# Mutating a minibinder against phosphopantetheine adenylyltransferase

The binder covers an exposed strand edge on phosphopantetheine adenylyltransferase from Alphaproteobacteria, along with the helices on either side. This surface has a hydrophobic centre and a charged rim.

Target sequence: MKIGLYPGTFDPITYGHMDIISRAVKLVDKLVIGVAVNESKGPLFSVEERVEMVLQETAEFAKDAVIEAKPFNNLLIHFADQCNAHAIVRGLRAVSDFEYEFQMVAMNQKMDSSIETVFLMADPEHQAVSSRLVKEIARLDGDIDLFVPDGVSQRLYAKYGKTK

Starting binder: RRKEEIEKYRNGYKYTLVLPVPEKYEHIIEKLREKLEKLEGTAYEIEVEKFGKTYFVIISYYSDSEEDIAEDMKKIIEFYLELMKEARR

The predicted pose of the binder on its target:
Amino acid sequence: MKIGLYPGTFDPITYGHMDIISRAVKLVDKLVIGVAVNESKGPLFSVEERVEMVLQETAEFAKDAVIEAKPFNNLLIHFADQCNAHAIVRGLRAVSDFEYEFQMVAMNQKMDSSIETVFLMADPEHQAVSSRLVKEIARLDGDIDLFVPDGVSQRLYAKYGKTK
Amino acid sequence: RRKEEIEKYRNGYKYTLVLPVPEKYEHIIEKLREKLEKLEGTAYEIEVEKFGKTYFVIISYYSDSEEDIAEDMKKIIEFYLELMKEARR
Repeated sequence: MKIGLYPGTFDPITYGHMDIISRAVKLVDKLVIGVAVNESKGPLFSVEERVEMVLQETAEFAKDAVIEAKPFNNLLIHFADQCNAHAIVRGLRAVSDFEYEFQMVAMNQKMDSSIETVFLMADPEHQAVSSRLVKEIARLDGDIDLFVPDGVSQRLYAKYGKTK
Repeated sequence: RRKEEIEKYRNGYKYTLVLPVPEKYEHIIEKLREKLEKLEGTAYEIEVEKFGKTYFVIISYYSDSEEDIAEDMKKIIEFYLELMKEARR
């Protein structure tokens, strides 16, 4: 059984994340979506809310692989070991993403060389928008339907005391 | 031969890059193969799988040097992004 780990904050999950997940599930038998707790960065949604959104919005991809969503607050490489992951999946949008991601991955590789890293390029025709920018657009009463599913959109506006 | 080169590095580093190519831009796949051959860089393995209307071009790099892998992957990512931009025109 090939197990992959896709880590992120998912505050919230976006179509950009779902694009990567939709491809990752075709490459593994099981995909663990690791939701980083990241309390020091002040995420808008609790880790429990983020795990819930991830499971709800990725259910459609479960036909291709077993999907789990789990919080983690330890080193990524230790969490990968706890999950019995064979590969860590990293999403890329641009060359600048690759340089940063590769540096982080090289550090993890030195700690445990048995875990493989798979870089998945996002679809260049669909401009991925970061969770941070999506949150800013929602806070300013902007339309975010192009960047997140309806269920996420409703939760975002509710966090800011708004309705779409 | 690619398989024999890969065995040479089995105790080194392996990194995999997956590039999506819509079927309407299938011609990009051969350009990527040609670029990989011209680079003469690290040992690599290429697989092409189709899922629905999208090809996954899966490139696995093998080397004792992570920097060599990173350099080669960066070049192919840059080339891929240029090709995709041109295909949209």

The binder's first strand forms backbone hydrogen bonds with target Thr117, Phe119 and Met121. Its third helix lies across target Phe98, Phe102 and Met121, while its other strands reach target Arg23, Lys26 and Leu27.

All structures and binding effects here are computed, not measured. Each mutant is made from the running best, initially the starting binder, and compared with it; only improvements carry forward. Mutations are always in the binder, and target residues are labelled as such.

## p.Leu81Met

Problem: What does p.Leu81Met do in the third helix?

Solution: It is expected to make little difference. Leucine touches target Met121 and Pro124, while methionine keeps only the former, suggesting that this proline contact is dispensable.

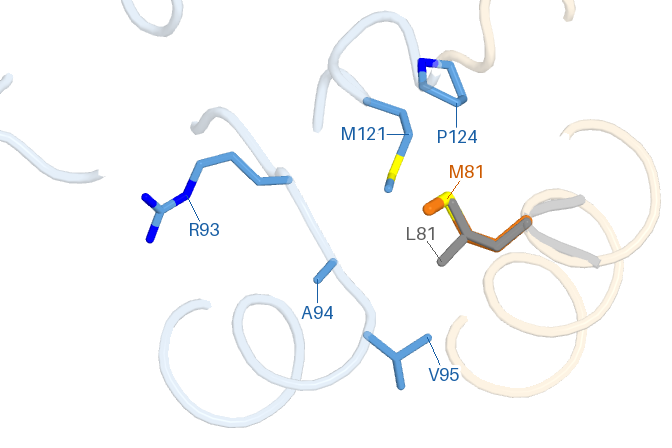
Position 81 in p.Leu81Met, with the old side chain gray, the new one orange, and target residues including Met121 and Pro124 blue. Here and below, any dashes link polar atoms that lie close in one sampled model; the description keeps to bonds found in a majority of the models.

## p.Val18Ser/p.Phe51Tyr/p.Glu78Gln

Problem: How does p.Val18Ser/p.Phe51Tyr/p.Glu78Gln, spanning two strands and the third helix, fare?

Solution: This mutant is expected to hurt greatly. All three positions keep their partners, but binder Phe56 loses target Lys26, and binder Leu81 loses target Met121 and Pro124. Polar serine may suit target Leu120 poorly, though no mutation is isolated here.

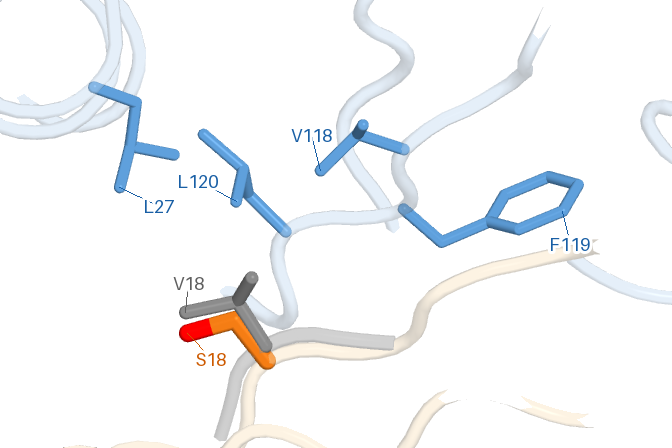
The p.Val18Ser site beside target Leu27, Phe119 and Leu120.

## p.Ala70Leu

Problem: What follows when p.Ala70Leu enlarges a third-helix side chain?

Solution: Predicted binding hardly changes. Leucine rests against target Phe98 and Phe102 just as alanine does, so the extra bulk seems to fit without adding anything.

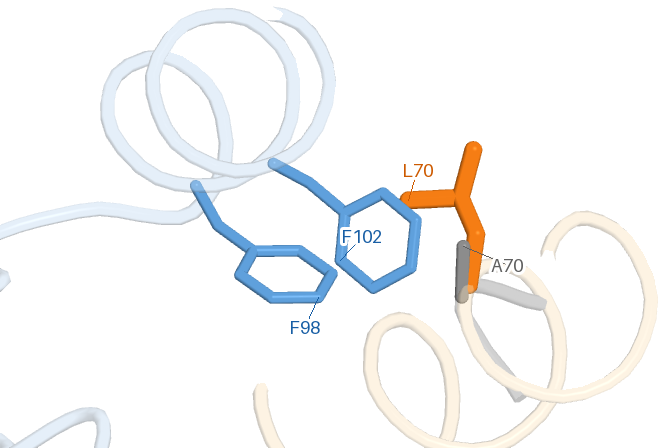
Target Phe98 and Phe102 around p.Ala70Leu.

## p.Tyr80Glu

Problem: What is the effect of p.Tyr80Glu, further along that helix?

Solution: It is expected to hurt. Tyrosine covers target Met121 and Pro124, whereas glutamate finds no lasting partner. Binder Leu81 and Met84 also lose target Pro124, and binder Glu66 loses target Ala106. A charged group probably cannot replace the ring on this nonpolar patch.

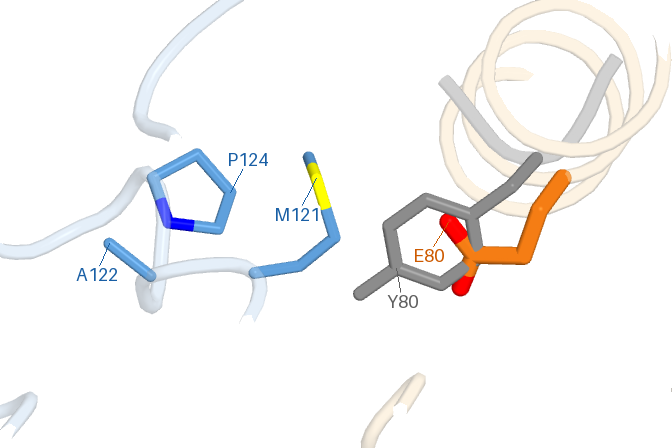
The p.Tyr80Glu site with target Met121, Ala122 and Pro124.

## p.Ala70Val

Problem: How does the branched side chain of p.Ala70Val compare?

Solution: The expected effect is neutral. Valine retains alanine's contacts with target Phe98 and Phe102. Binder Arg88 gains target Pro124, without evident benefit.

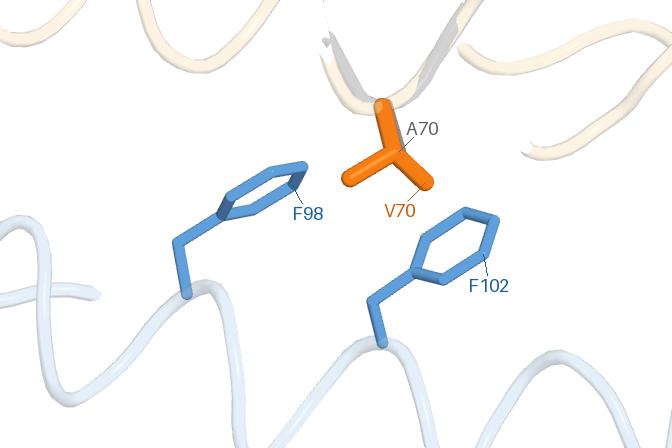
Target Phe98 and Phe102 beside p.Ala70Val.

## p.Met73Trp

Problem: What happens with p.Met73Trp, midway along the third helix?

Solution: Tryptophan is expected to hurt badly. Methionine meets target Phe98 and Phe119, but its replacement reaches only the first. The binder shifts, and its Tyr15 loses target Thr117. The rigid ring is probably too large for a space that flexible methionine fits.

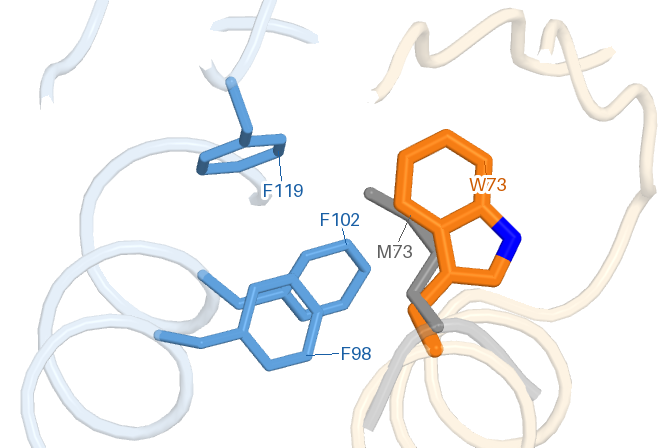
The p.Met73Trp site among target Phe98, Phe102 and Phe119.

## p.Thr16Ile

Problem: What does p.Thr16Ile do in the first strand?

Solution: It is expected to help, and this mutant becomes the running best. Both residues form backbone hydrogen bonds with target Thr117 and Phe119 and lean on target Val118. Isoleucine keeps threonine's strand-favoring branching while offering that valine a more hydrophobic neighbor, which may explain the gain.

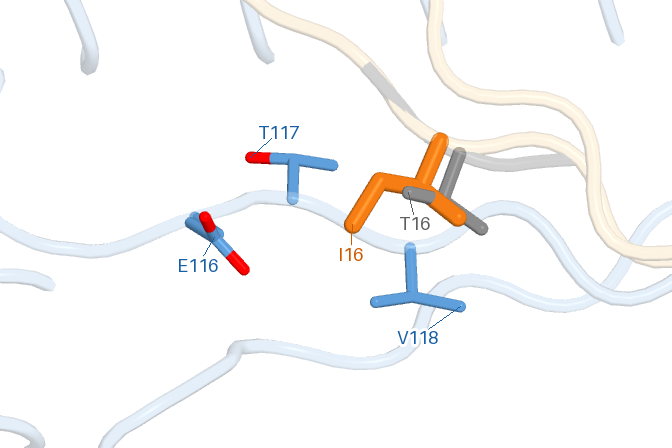
Target Glu116, Thr117 and Val118 alongside p.Thr16Ile.

## p.Phe51Lys

Problem: How does p.Phe51Lys, adding charge to the second strand, fare?

Solution: Little change is expected. In the running best, phenylalanine touches target Lys26 and Leu27; lysine keeps only the former. An aromatic ring appears unnecessary here.

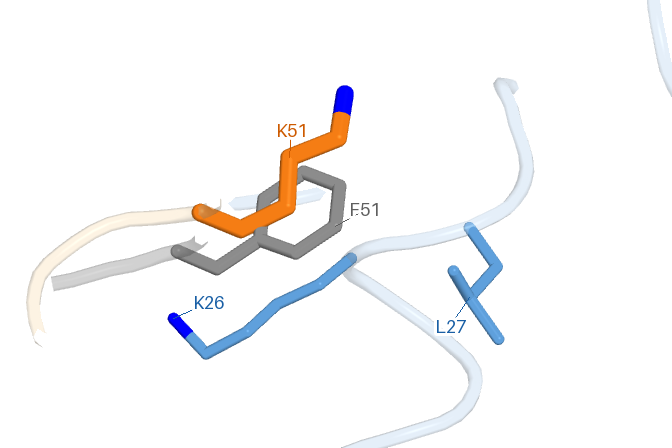
The p.Phe51Lys site near target Lys26 and Leu27.

## p.Val18Leu/p.Ile69Arg/p.Met73Gly

Problem: What comes of p.Val18Leu/p.Ile69Arg/p.Met73Gly, in the first strand and third helix?

Solution: Together they are expected to hurt severely, and the binder docks differently. Position 18 leaves target Leu27 and Leu120 for target Leu92, Phe98, Phe102 and Phe119, losing its backbone bond to target Met121. Position 69 loses target Phe102, and position 73 abandons target Phe98 and Phe119. Removing two hydrophobic helix side chains plausibly unseats the binder, though the strand mutation may contribute.

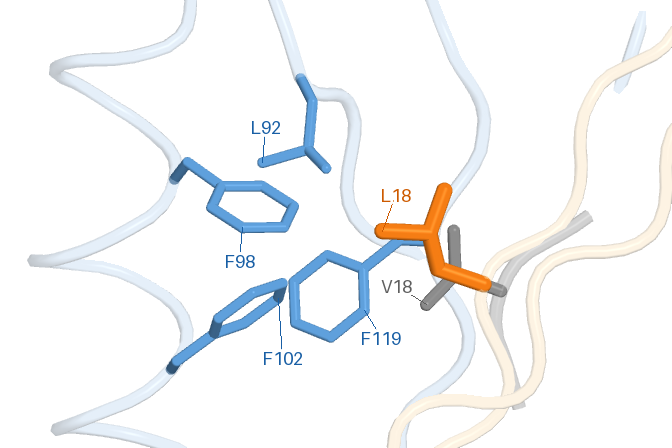
The p.Val18Leu site with target Leu92, Phe98, Phe102 and Phe119, the old binder overlaid on the new pose.

## p.Leu19Ile/p.Phe51Val/p.Thr54Ala

Problem: What if p.Leu19Ile/p.Phe51Val/p.Thr54Ala alters all three strands?

Solution: The combination is expected to hurt. Position 19 now only grazes target Met121, position 51 loses target Leu27, and position 54 gives up a faint contact with target Arg23. Target Met121 also exchanges binder Leu81 for Leu17. Poorer packing around that methionine is one possible cause.

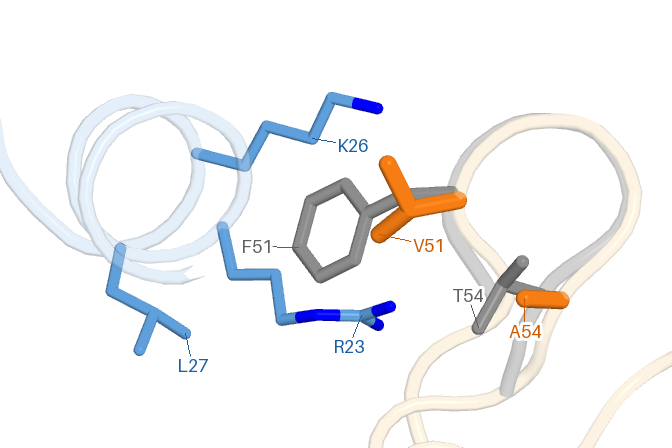
The p.Phe51Val/p.Thr54Ala sites with target Arg23, Lys26 and Leu27.

## p.Ile16Ala/p.Phe51Leu/p.Glu78Arg

Problem: How does p.Ile16Ala/p.Phe51Leu/p.Glu78Arg compare with the running best?

Solution: These mutations are expected to hurt. Position 16 keeps its backbone bonds and target Val118, position 78 stays on target Val95, and position 51 loses target Leu27. That loss is tolerated with lysine, so alanine's smaller surface or the charge reversal at 78 seems a likelier cause.

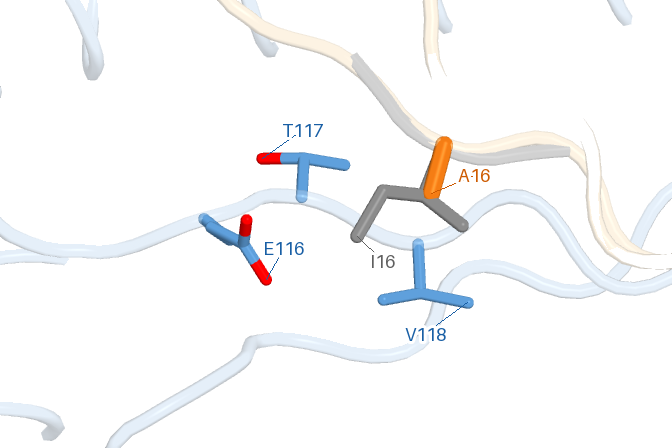
Target Glu116, Thr117 and Val118 beside p.Ile16Ala.

## p.Thr54Glu/p.Ser63Gly/p.Glu66Gln

Problem: What does p.Thr54Glu/p.Ser63Gly/p.Glu66Gln do in the third strand and third helix?

Solution: The trio is expected to help, and joins Ile16 in the running best. Binder Glu54 forms a salt bridge with target Arg23, which threonine only brushes. Position 66 keeps target Phe102 and Ala106 but loses its bridge to target Lys110, while position 63 has no stable contact either way. Binder Tyr80 and Leu81 release target Pro124. The new charge pair may outweigh these losses, but the credit belongs to the set.

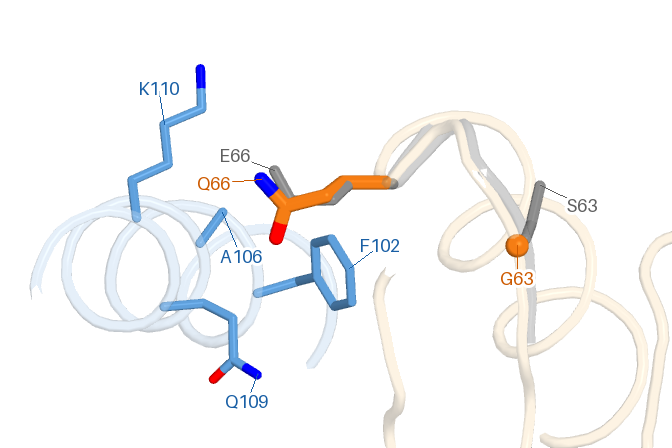
The p.Ser63Gly/p.Glu66Gln sites with target Phe102, Ala106, Gln109 and Lys110.

## p.Phe51Trp

Problem: What does the larger ring of p.Phe51Trp do?

Solution: It is expected neither to help nor to hurt. Phenylalanine now touches just target Lys26, and tryptophan finds no additional partner.

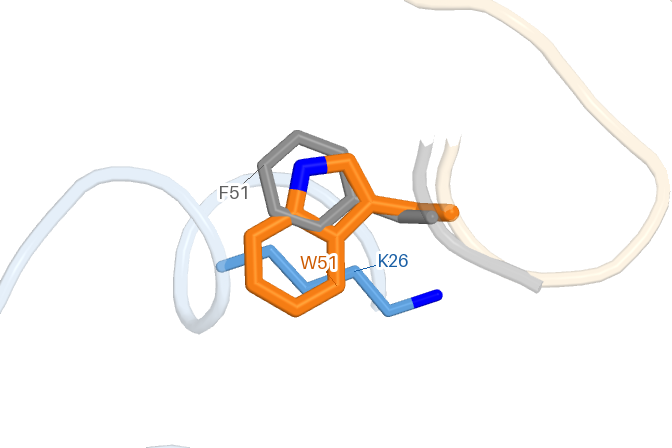
Target Lys26 next to p.Phe51Trp.

## p.His27Trp/p.Glu49Ile/p.Phe51Lys

Problem: How does p.His27Trp/p.Glu49Ile/p.Phe51Lys, in the second helix and second strand, fare?

Solution: Predicted binding stays about level. Binder position 27 remains off the interface, position 49 begins to graze target Leu27, and position 51 keeps target Lys26. Binder Leu81 regains target Pro124. The mutated sites seem peripheral.

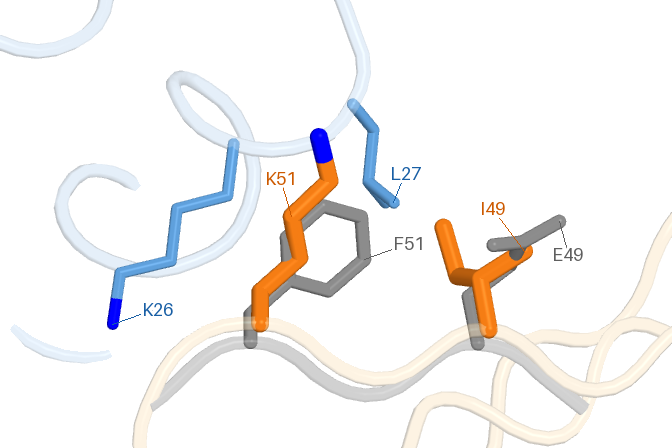
The p.Glu49Ile/p.Phe51Lys sites by target Lys26 and Leu27.

## p.Leu81Gln

Problem: What happens when p.Leu81Gln makes this helix position polar?

Solution: No appreciable effect is expected. Glutamine preserves leucine's contact with target Met121 and adds a hydrogen bond to the backbone of target Arg93. That bond may merely repay the cost of taking the amide out of water.

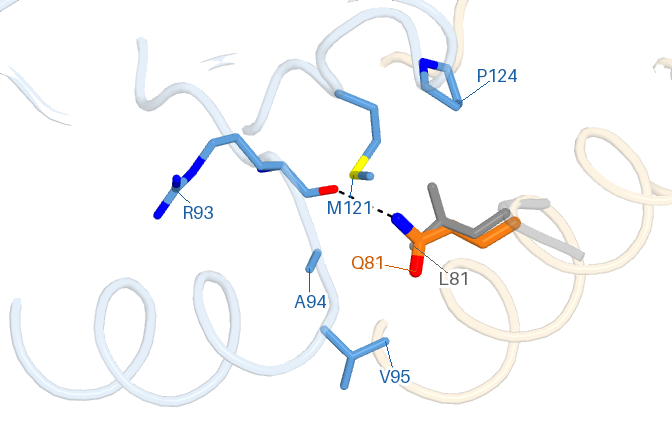
Target Arg93, Met121 and Pro124 around p.Leu81Gln.

## p.Phe51Ile/p.Glu54Tyr/p.Tyr80Ala

Problem: What is the effect of p.Phe51Ile/p.Glu54Tyr/p.Tyr80Ala?

Solution: This set is expected to hurt. Position 51 keeps target Lys26, while position 54 trades its salt bridge for packing against target Arg23 and a hydrogen bond to target Asp123. Position 80 loses target Met121, and binder Pro20 gains target Leu120. The new contacts apparently cannot offset the missing charge pair and helix ring.

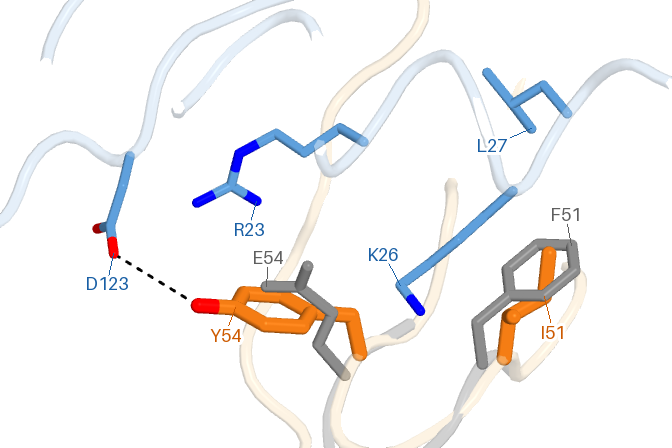
The p.Phe51Ile/p.Glu54Tyr sites with target Arg23, Lys26 and Asp123.

## p.Tyr61Phe/p.Gln66Glu/p.Ala70Lys

Problem: What follows from p.Tyr61Phe/p.Gln66Glu/p.Ala70Lys?

Solution: The mutant is expected to hurt greatly. Position 61, in the third strand, stays off the interface. Position 66 loses target Phe102 and Ala106, and position 70 moves from target Phe98 and Phe102 to target Lys26. Binder Tyr13 and Lys14 lose target Gln109 and Glu116, respectively. Since earlier designs accommodate Glu66, lysine's charge against the aromatic patch is the likeliest trigger.

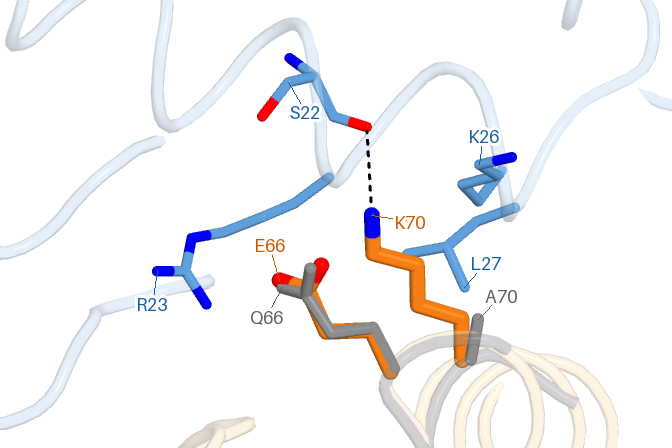
The p.Gln66Glu/p.Ala70Lys sites with target Arg23, Lys26 and Leu27, the old binder overlaid on the new pose.

## p.Glu54Ile/p.Ala70Val/p.Tyr80His

Problem: How does p.Glu54Ile/p.Ala70Val/p.Tyr80His compare?

Solution: Combined, these are expected to hurt severely. Position 54 loses its bridge to target Arg23, and position 80 leaves target Met121, only skimming target Pro124. Binder Phe51 regains target Leu27. Valine keeps target Phe98 and Phe102 and is neutral alone in the starting binder, so suspicion falls on the other two mutations.

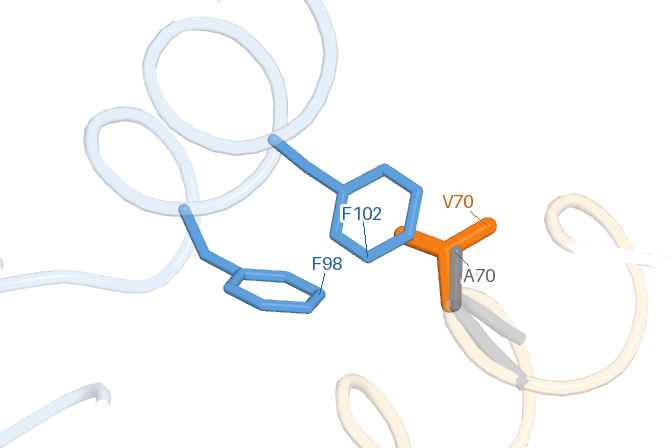
The p.Ala70Val site facing target Phe98 and Phe102.

## What this target wants from a binder

The overall best carries p.Thr16Ile/p.Thr54Glu/p.Ser63Gly/p.Glu66Gln. It is predicted to bind better than the starting binder, and its interface is modelled with confidence.

Final binder: RRKEEIEKYRNGYKYILVLPVPEKYEHIIEKLREKLEKLEGTAYEIEVEKFGKEYFVIISYYGDSQEDIAEDMKKIIEFYLELMKEARR

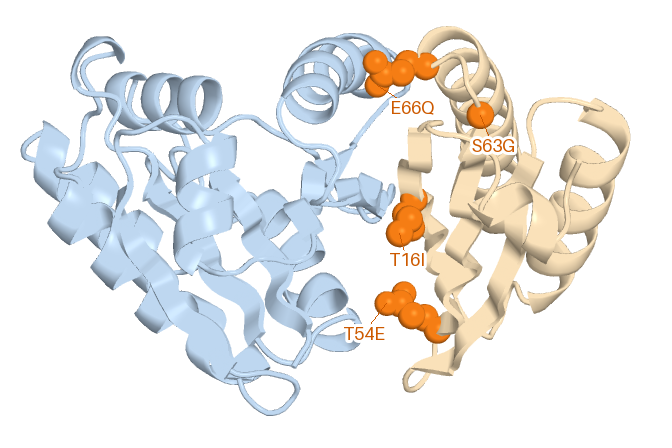
The whole final complex, with the target pale blue, the binder pale orange, and side chains that differ from the start as orange spheres.

The predictions favor a binder strand paired with the backbone of target Thr117, Phe119 and Met121, with branched hydrophobic residues at 16 and 18 covering target Val118 and Leu120. On the helix, they favor a nonpolar residue at 70, where alanine suffices, flexible methionine at 73 against target Phe98 and Phe119, and tyrosine at 80 against target Met121. At the rim, they favor glutamate at 54 facing target Arg23, with the caveat that it arrives together with binder Gly63 and Gln66.

Positions 51 and 81 accept varied side chains without predicted gain. The clearest things to avoid are tryptophan at 73 and glutamate at 80. Combined mutants also caution, less directly, against serine at 18, lysine at 70, and shrinking the side chains at 16, 73 or 80.